Biochemist: The target is a DUF1697 domain-containing protein from Bacteroidota, with this sequence: MKQVYIILLRAVNVSGKNIIKMADLKQQLELAGFGQVRTYIQSGNILLETDMTREKLGEEIRRIILEYFSLDIGVFVLTRDLLEKALAGNPFPPDAAPNRVFITFLNAPPAAESISKLRQIDLGEDLYVLNGKVLYFYLPGGMATSKLSNNFFEQKLKVRSTGRNLNTVQKLLSLL

The starting minibinder is: NKRREEILRKFEAAKAAKTKVEFVDRFADLAAIGGESEELEEMKIYLIELLLKRYKDPEIASFLTEYFL

In silico complex, binder last:
């Protein structure tokens, strides 16, 4: 039974490095036989249909990217249900500016020790909420002065992760 | 058109920023317009490179790339 999946790519970027042209990736995925392939913005968001399992899909996407682009990129495969639950689980009030609210998807739930150590770090006015493998954060003072980032959470929680701002998550869901 | 005029205004506002905080906020305003436009993507890449030149902050540049590009 075919399902629609959302794939988020974890790109390690200094500007202009490790770039995957999304049009080229779309073409390679179409050549590999995936249905209804769409991409959204440069941050590595892909929608496609397949009857592969979620796990096999992640492995195949990583293999295609390595083979055709020579990059070993983290691949996060989401379902509609996971994306809907992530968006519904946003703990921040509706008047929080959407370009200051972020959703980060983890590859595994962090160890309790890592969570406890993270809670001891002074983050000023910045807020985060971890719910299983989904981490939300809100930067009321903006991004320029914050400690929070995908790299920060990966380091402190000892997981792999990728994130998108709230607007992107909302848009991805609307495209399904 | 009005959308392109809005994009240009936000792009110019980001370039004209006097502080890193203002620059990043104006970048986020531009990125929030959304849509799939090569011109908009090139503008965002240009601004991230400009941020690196002016403020020498690779951590913020990485953040903007991850969450907004």
């Amino acid at each position: 039974m075919k399902q629609v999946y959302i794939i988020l790519l974890r790109a390690v970027n200094v500007s202009g490095k490790n770039i995957i042209k999304m049009a080229d990736l779309k073409q390679q995925l179409e050549l590999a036989g995936f249905g209804q392939v769409r991409t959204y913005i440069q941050s590595g968001n892909i929608l496609l249909e397949t009857d592969m399992t979620r796990e096999k899909l992640g492995e195949e996407i990583r293999r295609i990217i390595l083979e055709y682009f020579s990059l070993d990129i983290g691949v996060f495969v989401l379902t509609r249900d996971l994306l809907e639950k992530a968006l519904a689980g946003n703990p921040f009030p509706p008047d929080a500016a959407p370009n200051r609210v972020f959703i980060t998807f983890l590859n595994a739930p962090p160890a309790a020790e890592s969570i406890s150590k993270l809670r001891q770090i002074d983050l000023g006015e910045d807020l985060y909420v971890l719910n299983g493998k989904v981490l939300y954060f809100y930067l009321p003072g903006g991004m320029a002065t914050s400690k929070l980032s995908n790299n920060f959470f990966e380091q402190k929680l000892k997981v792999r992760s990728t994130g998108r701002n709230l607007n992107t998550v909302q848009k991805l869901l609307s495209l399904l | 058109n009005k959308r392109r005029e809005e994009i240009l205004r936000k792009f110019e506002a980001a370039k004209a920023a006097k502080t890193k905080v203002e620059f990043v906020d104006r970048f986020a305003d531009l990125a929030a317009i959304g849509g799939e436009s090569e011109e908009l993507e090139e503008m965002k890449i240009y601004l991230i490179e400009l941020l690196l030149k002016r403020y020498k902050d690779p951590e913020i540049a990485s953040f903007l790339t991850e969450y907004f590009l």

How does it sit?

Structural biologist: Its fourth helix lies across the target's strands and loops, near F102, M143 and R10, while its second helix meets R100, M143 and A144. Structures and the effects of mutations alike are inferred by computation, not measured.

Biochemist: The binder's F68 rests against the target's N99, F102 and M143. Does F68W make it a weaker binder?

Structural biologist: Yes, it is predicted to be weaker. Tryptophan keeps N99 and F102 and reaches N165, but leaves M143. Trading a nonpolar neighbour for a polar one probably costs it.

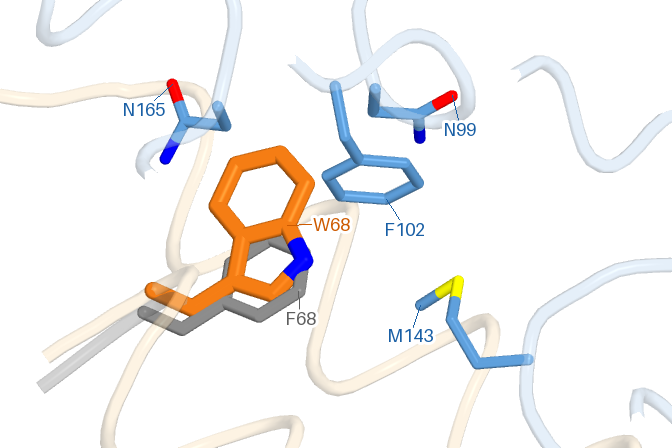
F68W near the target's N99, F102, M143 and N165, with the old side chain gray, the new one orange and target residues blue. Dashes in these pictures mark polar contacts in a single prediction; a bond that most other predictions lack is treated as absent in the text.

Biochemist: The binder's F63 nestles among the target's F102, F137, L139, M143 and S149. Is F63L an improvement or a regression?

Structural biologist: A large predicted regression. Leucine retains only M143 and S149, apparently too short to span this mostly hydrophobic pocket.

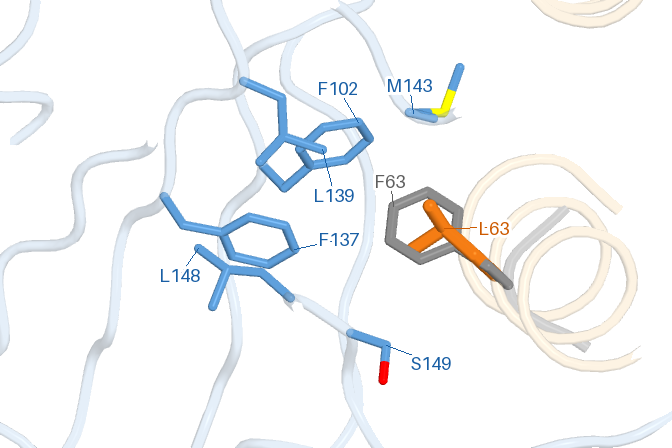
F63L among the target's F102, F137, L139, M143 and S149.

Biochemist: Binder K15 has no lasting target contact, and I45 grazes the target's Q42. Do K15L and I45E together reduce affinity?

Structural biologist: No, predicted affinity seems steady. L15 stays clear and E45 still only brushes Q42, so their chemistry probably matters little. The parent sequence stays.

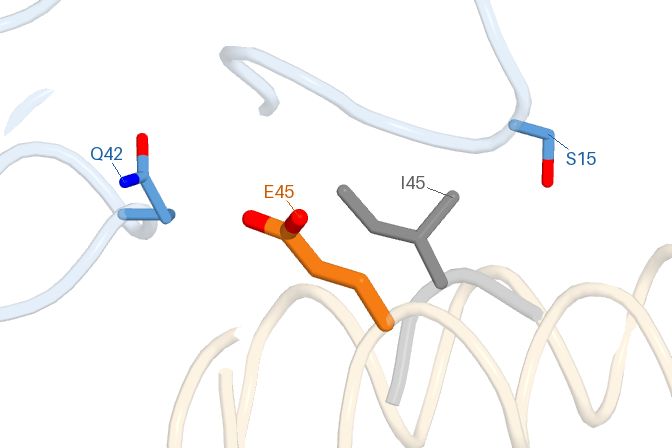
I45E near the target's S15 and Q42.

Biochemist: Binder K20 and G35 skim the target's A144 and Y40, and F63 fills its pocket. After K20R, G35A and F63Y, how well does it bind?

Structural biologist: Far less well, by prediction. R20 and A35 make no stable contact, and tyrosine loses the target's F102 and L139. Its hydroxyl may suit that oily site poorly, though the mutations aren't separated.

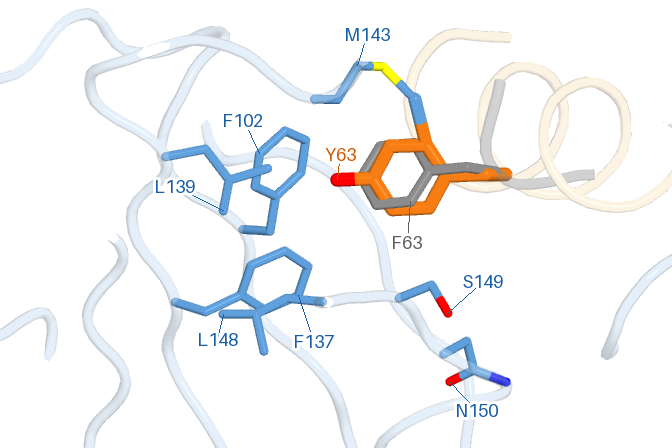
F63Y with the target's F102, F137, L139 and M143.

Biochemist: Binder S62 just reaches the target's N151, and L69 shares a backbone hydrogen bond with its S43. Does a candidate with S62E and L69F gain or lose affinity?

Structural biologist: It gains predicted affinity and becomes the parent sequence. E62 forms a salt bridge with the target's R10, hydrogen-bonds to N151 and touches V14. F69 leans on Q42 and still bonds to S43. The charge pairing is a plausible cause, but either mutation could contribute.

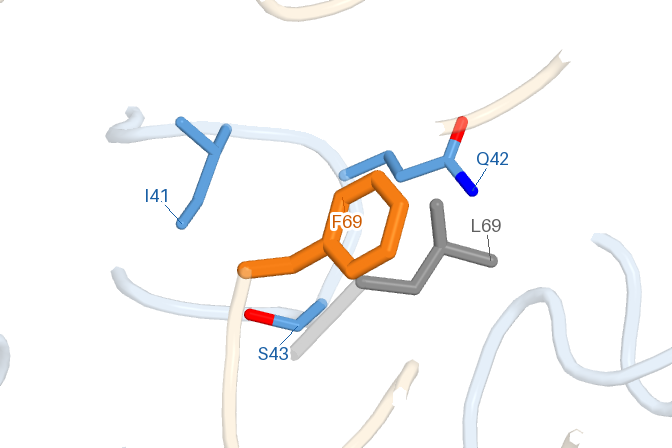
L69F beside the target's I41, Q42 and S43.

Biochemist: Binder T65 touches the target's V14. Y67 lies against its F102, F137, N150, G163 and R164, hydrogen-bonding to T104 and N165. Do T65Y and Y67E weaken binding?

Structural biologist: Yes, greatly, in the prediction. Y65 adds the target's N13. E67 finds hydrogen bonds to N150 and the R164 backbone but loses F137 and T104. A charge beside F102 may be costly, as may the bulk at 65.

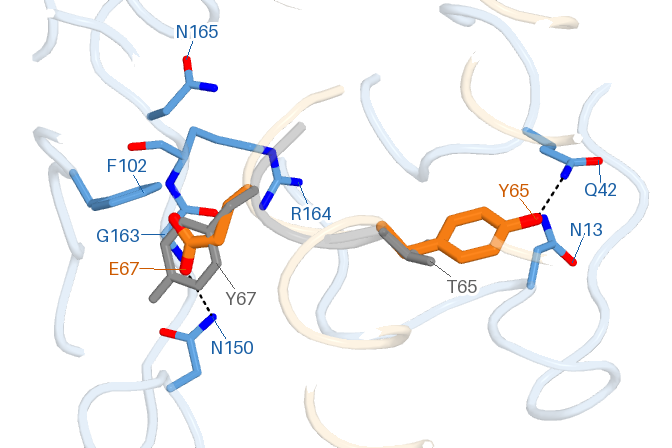
Y67E and T65Y with the target's N13, F102, N150 and R164.

Biochemist: Binder A32 grazes the target's N99 and N167. E66 pairs with its R10, touches N150 and hydrogen-bonds to T162 and G163, next to Y67 in its site. Is A32L with E66G and Y67N an improvement or a regression?

Structural biologist: A large predicted regression, with no placement reliable enough to read contacts from. Glycine removes the acid facing R10 and tends to destabilize helices, but I can't apportion the loss.

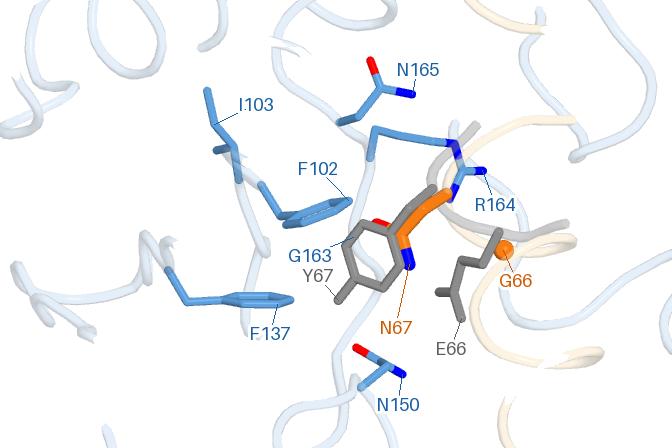
Y67N and E66G with the target's F102, F137, N150 and R164.

Biochemist: The binder's F69 leans on the target's Q42, its backbone bonded to S43. Does F69G reduce affinity?

Structural biologist: No, predicted affinity seems to increase, so this becomes the parent sequence. Glycine bonds backbone to backbone with Q42. Binder E41 also bonds to Q42, and E66 gains a salt bridge with the target's R164. A small, flexible terminus may let its neighbours settle, which hints that S62E drove the earlier gain.

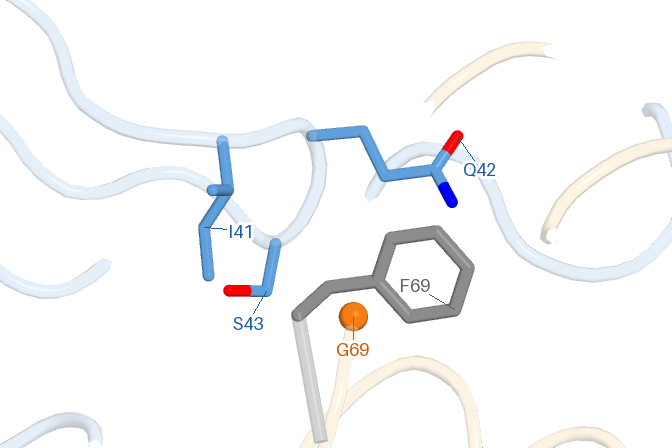
F69G beside the target's I41, Q42 and S43.

Biochemist: Binder D25 forms a salt bridge with the target's R100. After D25W, how well does it bind?

Structural biologist: Probably less well, the prediction says. Tryptophan lies against R100 but cannot balance its charge, and that contact seems a poor substitute.

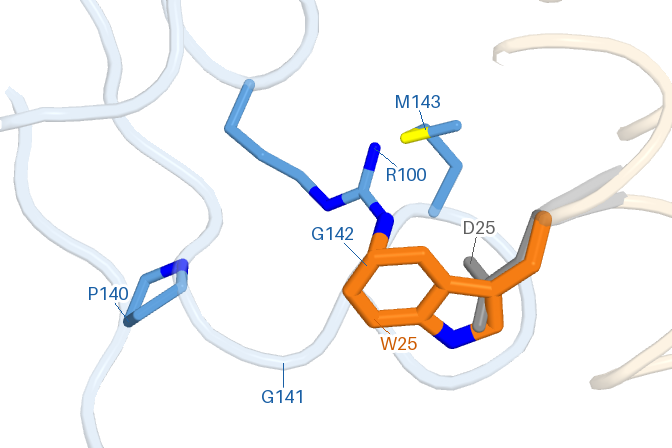
D25W with the target's R100, P140 and M143.

Biochemist: Binder E41 touches the target's I41 and hydrogen-bonds to its Q42 backbone. Does E41Q gain or lose affinity?

Structural biologist: Neither; predicted affinity is conserved, and the parent sequence stays. Glutamine keeps I41 but drops the hydrogen bond. That bond and the charge appear dispensable, or small shifts elsewhere compensate.

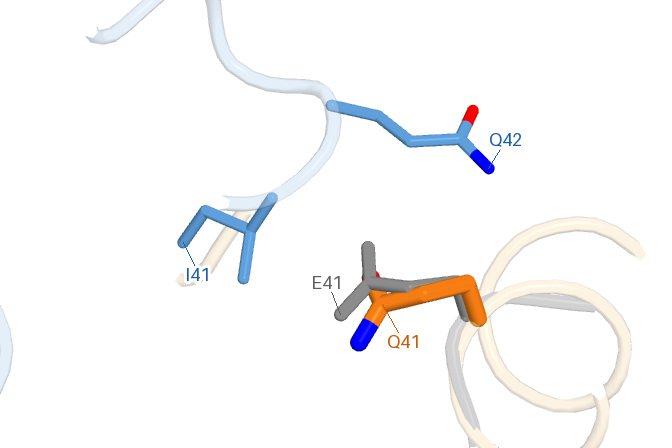
E41Q beside the target's I41 and Q42.

Biochemist: Binder E62 engages the target's R10, V14 and N151, Y67 sits by its F102 and F137, and G69 bonds to Q42. Do E62I, Y67N and G69V make a weaker binder?

Structural biologist: Yes, it is predicted to be much weaker. I62 touches the target's A11 and V14 but forfeits the salt bridge and the N151 bond. N67 keeps F102 and N165 while losing F137 and T104, and V69 adds contact with Q42. Losing the acid is a likely contributor, though it isn't isolated.

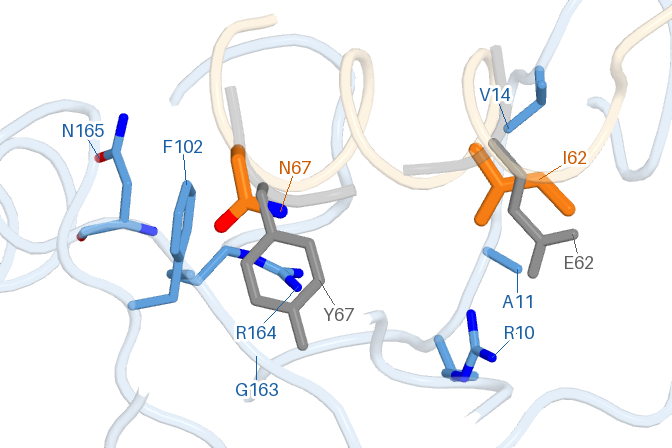
Y67N and E62I with the target's R10, V14, F102 and N165.

Biochemist: Binder D25 pairs with the target's R100, and E36 rests on its Y40. Is D25E with E36D an improvement or a regression?

Structural biologist: Neither; it is predicted to perform on par and isn't carried forward. E25 preserves the salt bridge, suggesting charge matters more than length there. D36 keeps the target's Y40 and adds I41.

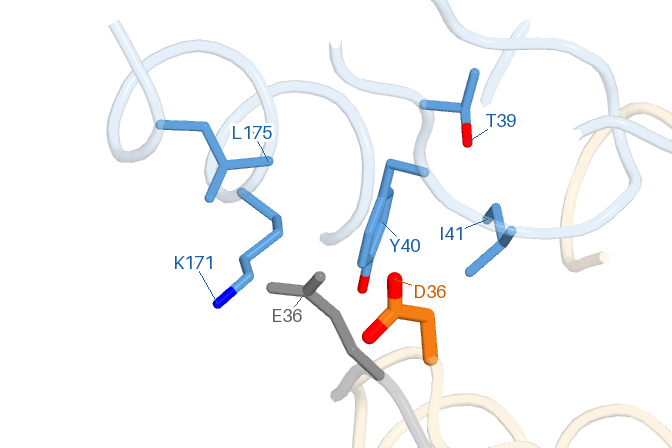
E36D near the target's T39, Y40 and I41.

Biochemist: Binder F63 contacts the target's F102, F137, M143 and S149, and T65 its V14. Do F63M and T65I reduce affinity?

Structural biologist: Yes, predicted affinity seems to fall sharply. I65 adds the target's N13, while methionine, like leucine, loses both F102 and F137. That points to position 63, although T65I could share the blame.

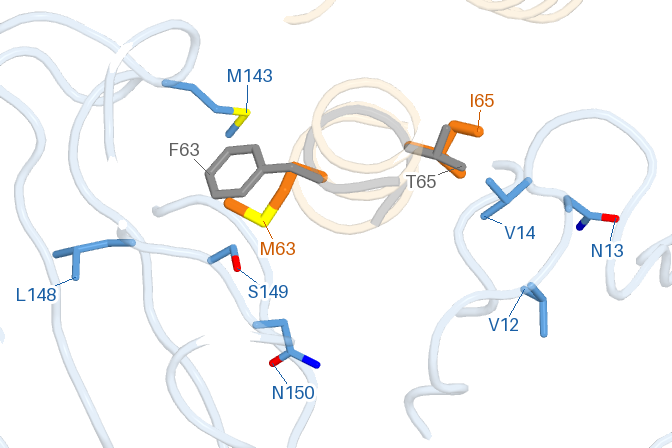
F63M and T65I with the target's N13, V14, M143 and S149.

Biochemist: Binder A32 sits at the fringe, by the target's N99 and N167. After A32D, how well does it bind?

Structural biologist: It is expected to bind about as well, so the parent sequence stays. Aspartate hydrogen-bonds to N167, but that may merely replace a bond to water.

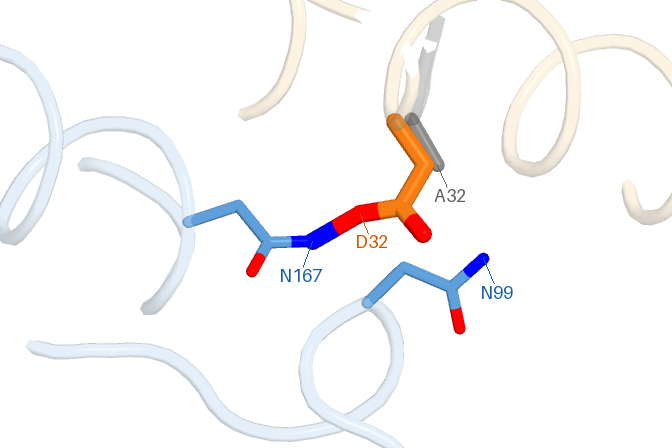
A32D near the target's N99 and N167.

Biochemist: Binder D29 skims the target's N99. E62 and E66 both pair with its R10, and E66 also engages R164 and T162. Does D29Q with E62F and E66H gain or lose affinity?

Structural biologist: It loses a great deal of predicted affinity. Q29 has no lasting contact, F62 touches the target's V14 and N151, and H66 its N150 and T162. The salt bridges to both arginines vanish, the likeliest explanation.

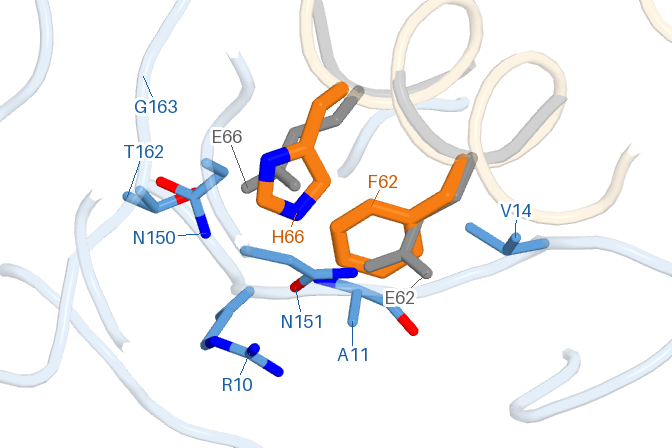
E66H and E62F with the target's R10, V14, N150, N151 and T162.

Biochemist: Binder E36 rests on the target's Y40, and E41 meets its I41 and Q42. Y67 spreads from F102 and F137 to R164, bonding to T104 and N165. Do E36D, E41Q and Y67S weaken binding?

Structural biologist: No, it is predicted to be stronger, and all three are kept. D36 adds a hydrogen bond to the target's I41 backbone, and Q41 lies against I41 and Q42. S67 keeps only F102 and backbone bonds to N165, while binder F63 regains L139 and E66 bonds to A11. Serine may give its neighbours room. E36D and E41Q appeared earlier without benefit, but Y67S is never seen alone, so the gain belongs to the combination.

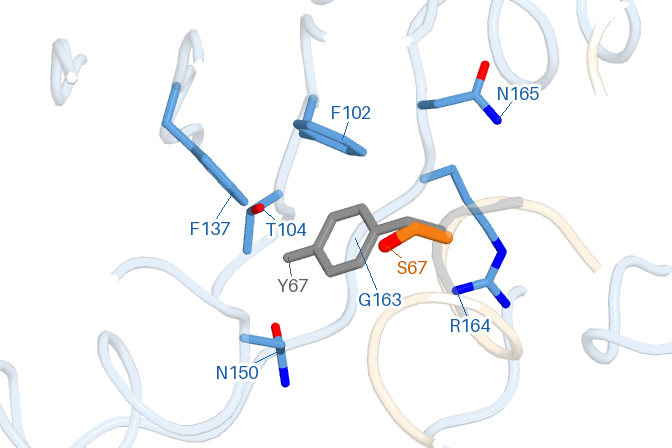
Y67S with the target's F102, T104, F137, R164 and N165.

Biochemist: Which design is best overall?

Structural biologist: That one, with E36D, E41Q, S62E, Y67S and L69G relative to the start. Its predicted binding is far better, and its interface is confidently modelled. Its sequence is: NKRREEILRKFEAAKAAKTKVEFVDRFADLAAIGGDSEELQEMKIYLIELLLKRYKDPEIAEFLTESFG

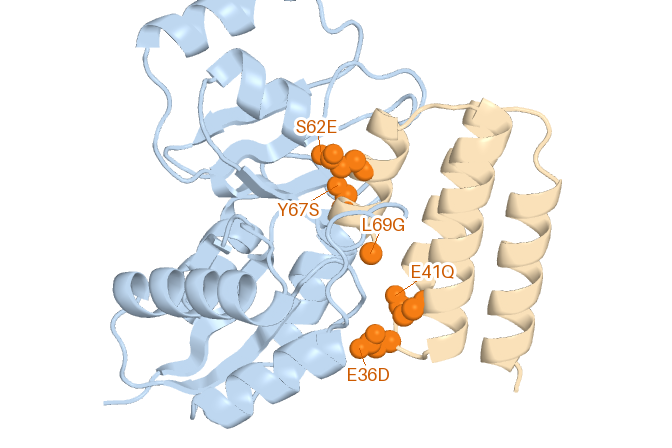
The whole final complex, with the target pale blue, the binder pale orange and side chains that differ from the start as orange spheres.

Biochemist: What does this target want from a binder?

Structural biologist: The predictions favor a hydrophobic core flanked by acids. Phenylalanine at binder position 63 fills the pocket of the target's F102, F137, L139 and M143, with another at 68 alongside. Glutamates at 62 and 66 meet the target's R10, with 66 also reaching R164, and either acid at 25 pairs with R100.

Small residues suit the binder's tail: glycine at 69, and serine at 67 when accompanied by D36 and Q41. The backbone at 67 holds the target's N165 without needing a ring.

The predictions disfavor replacing F63, enlarging F68 to tryptophan, or removing those acids. Candidates with bulkier residues at 65, or glutamate or asparagine at 67, also fare badly, though always alongside other mutations. Changes tried at the binder's periphery, such as K15L, I45E and A32D, offer little.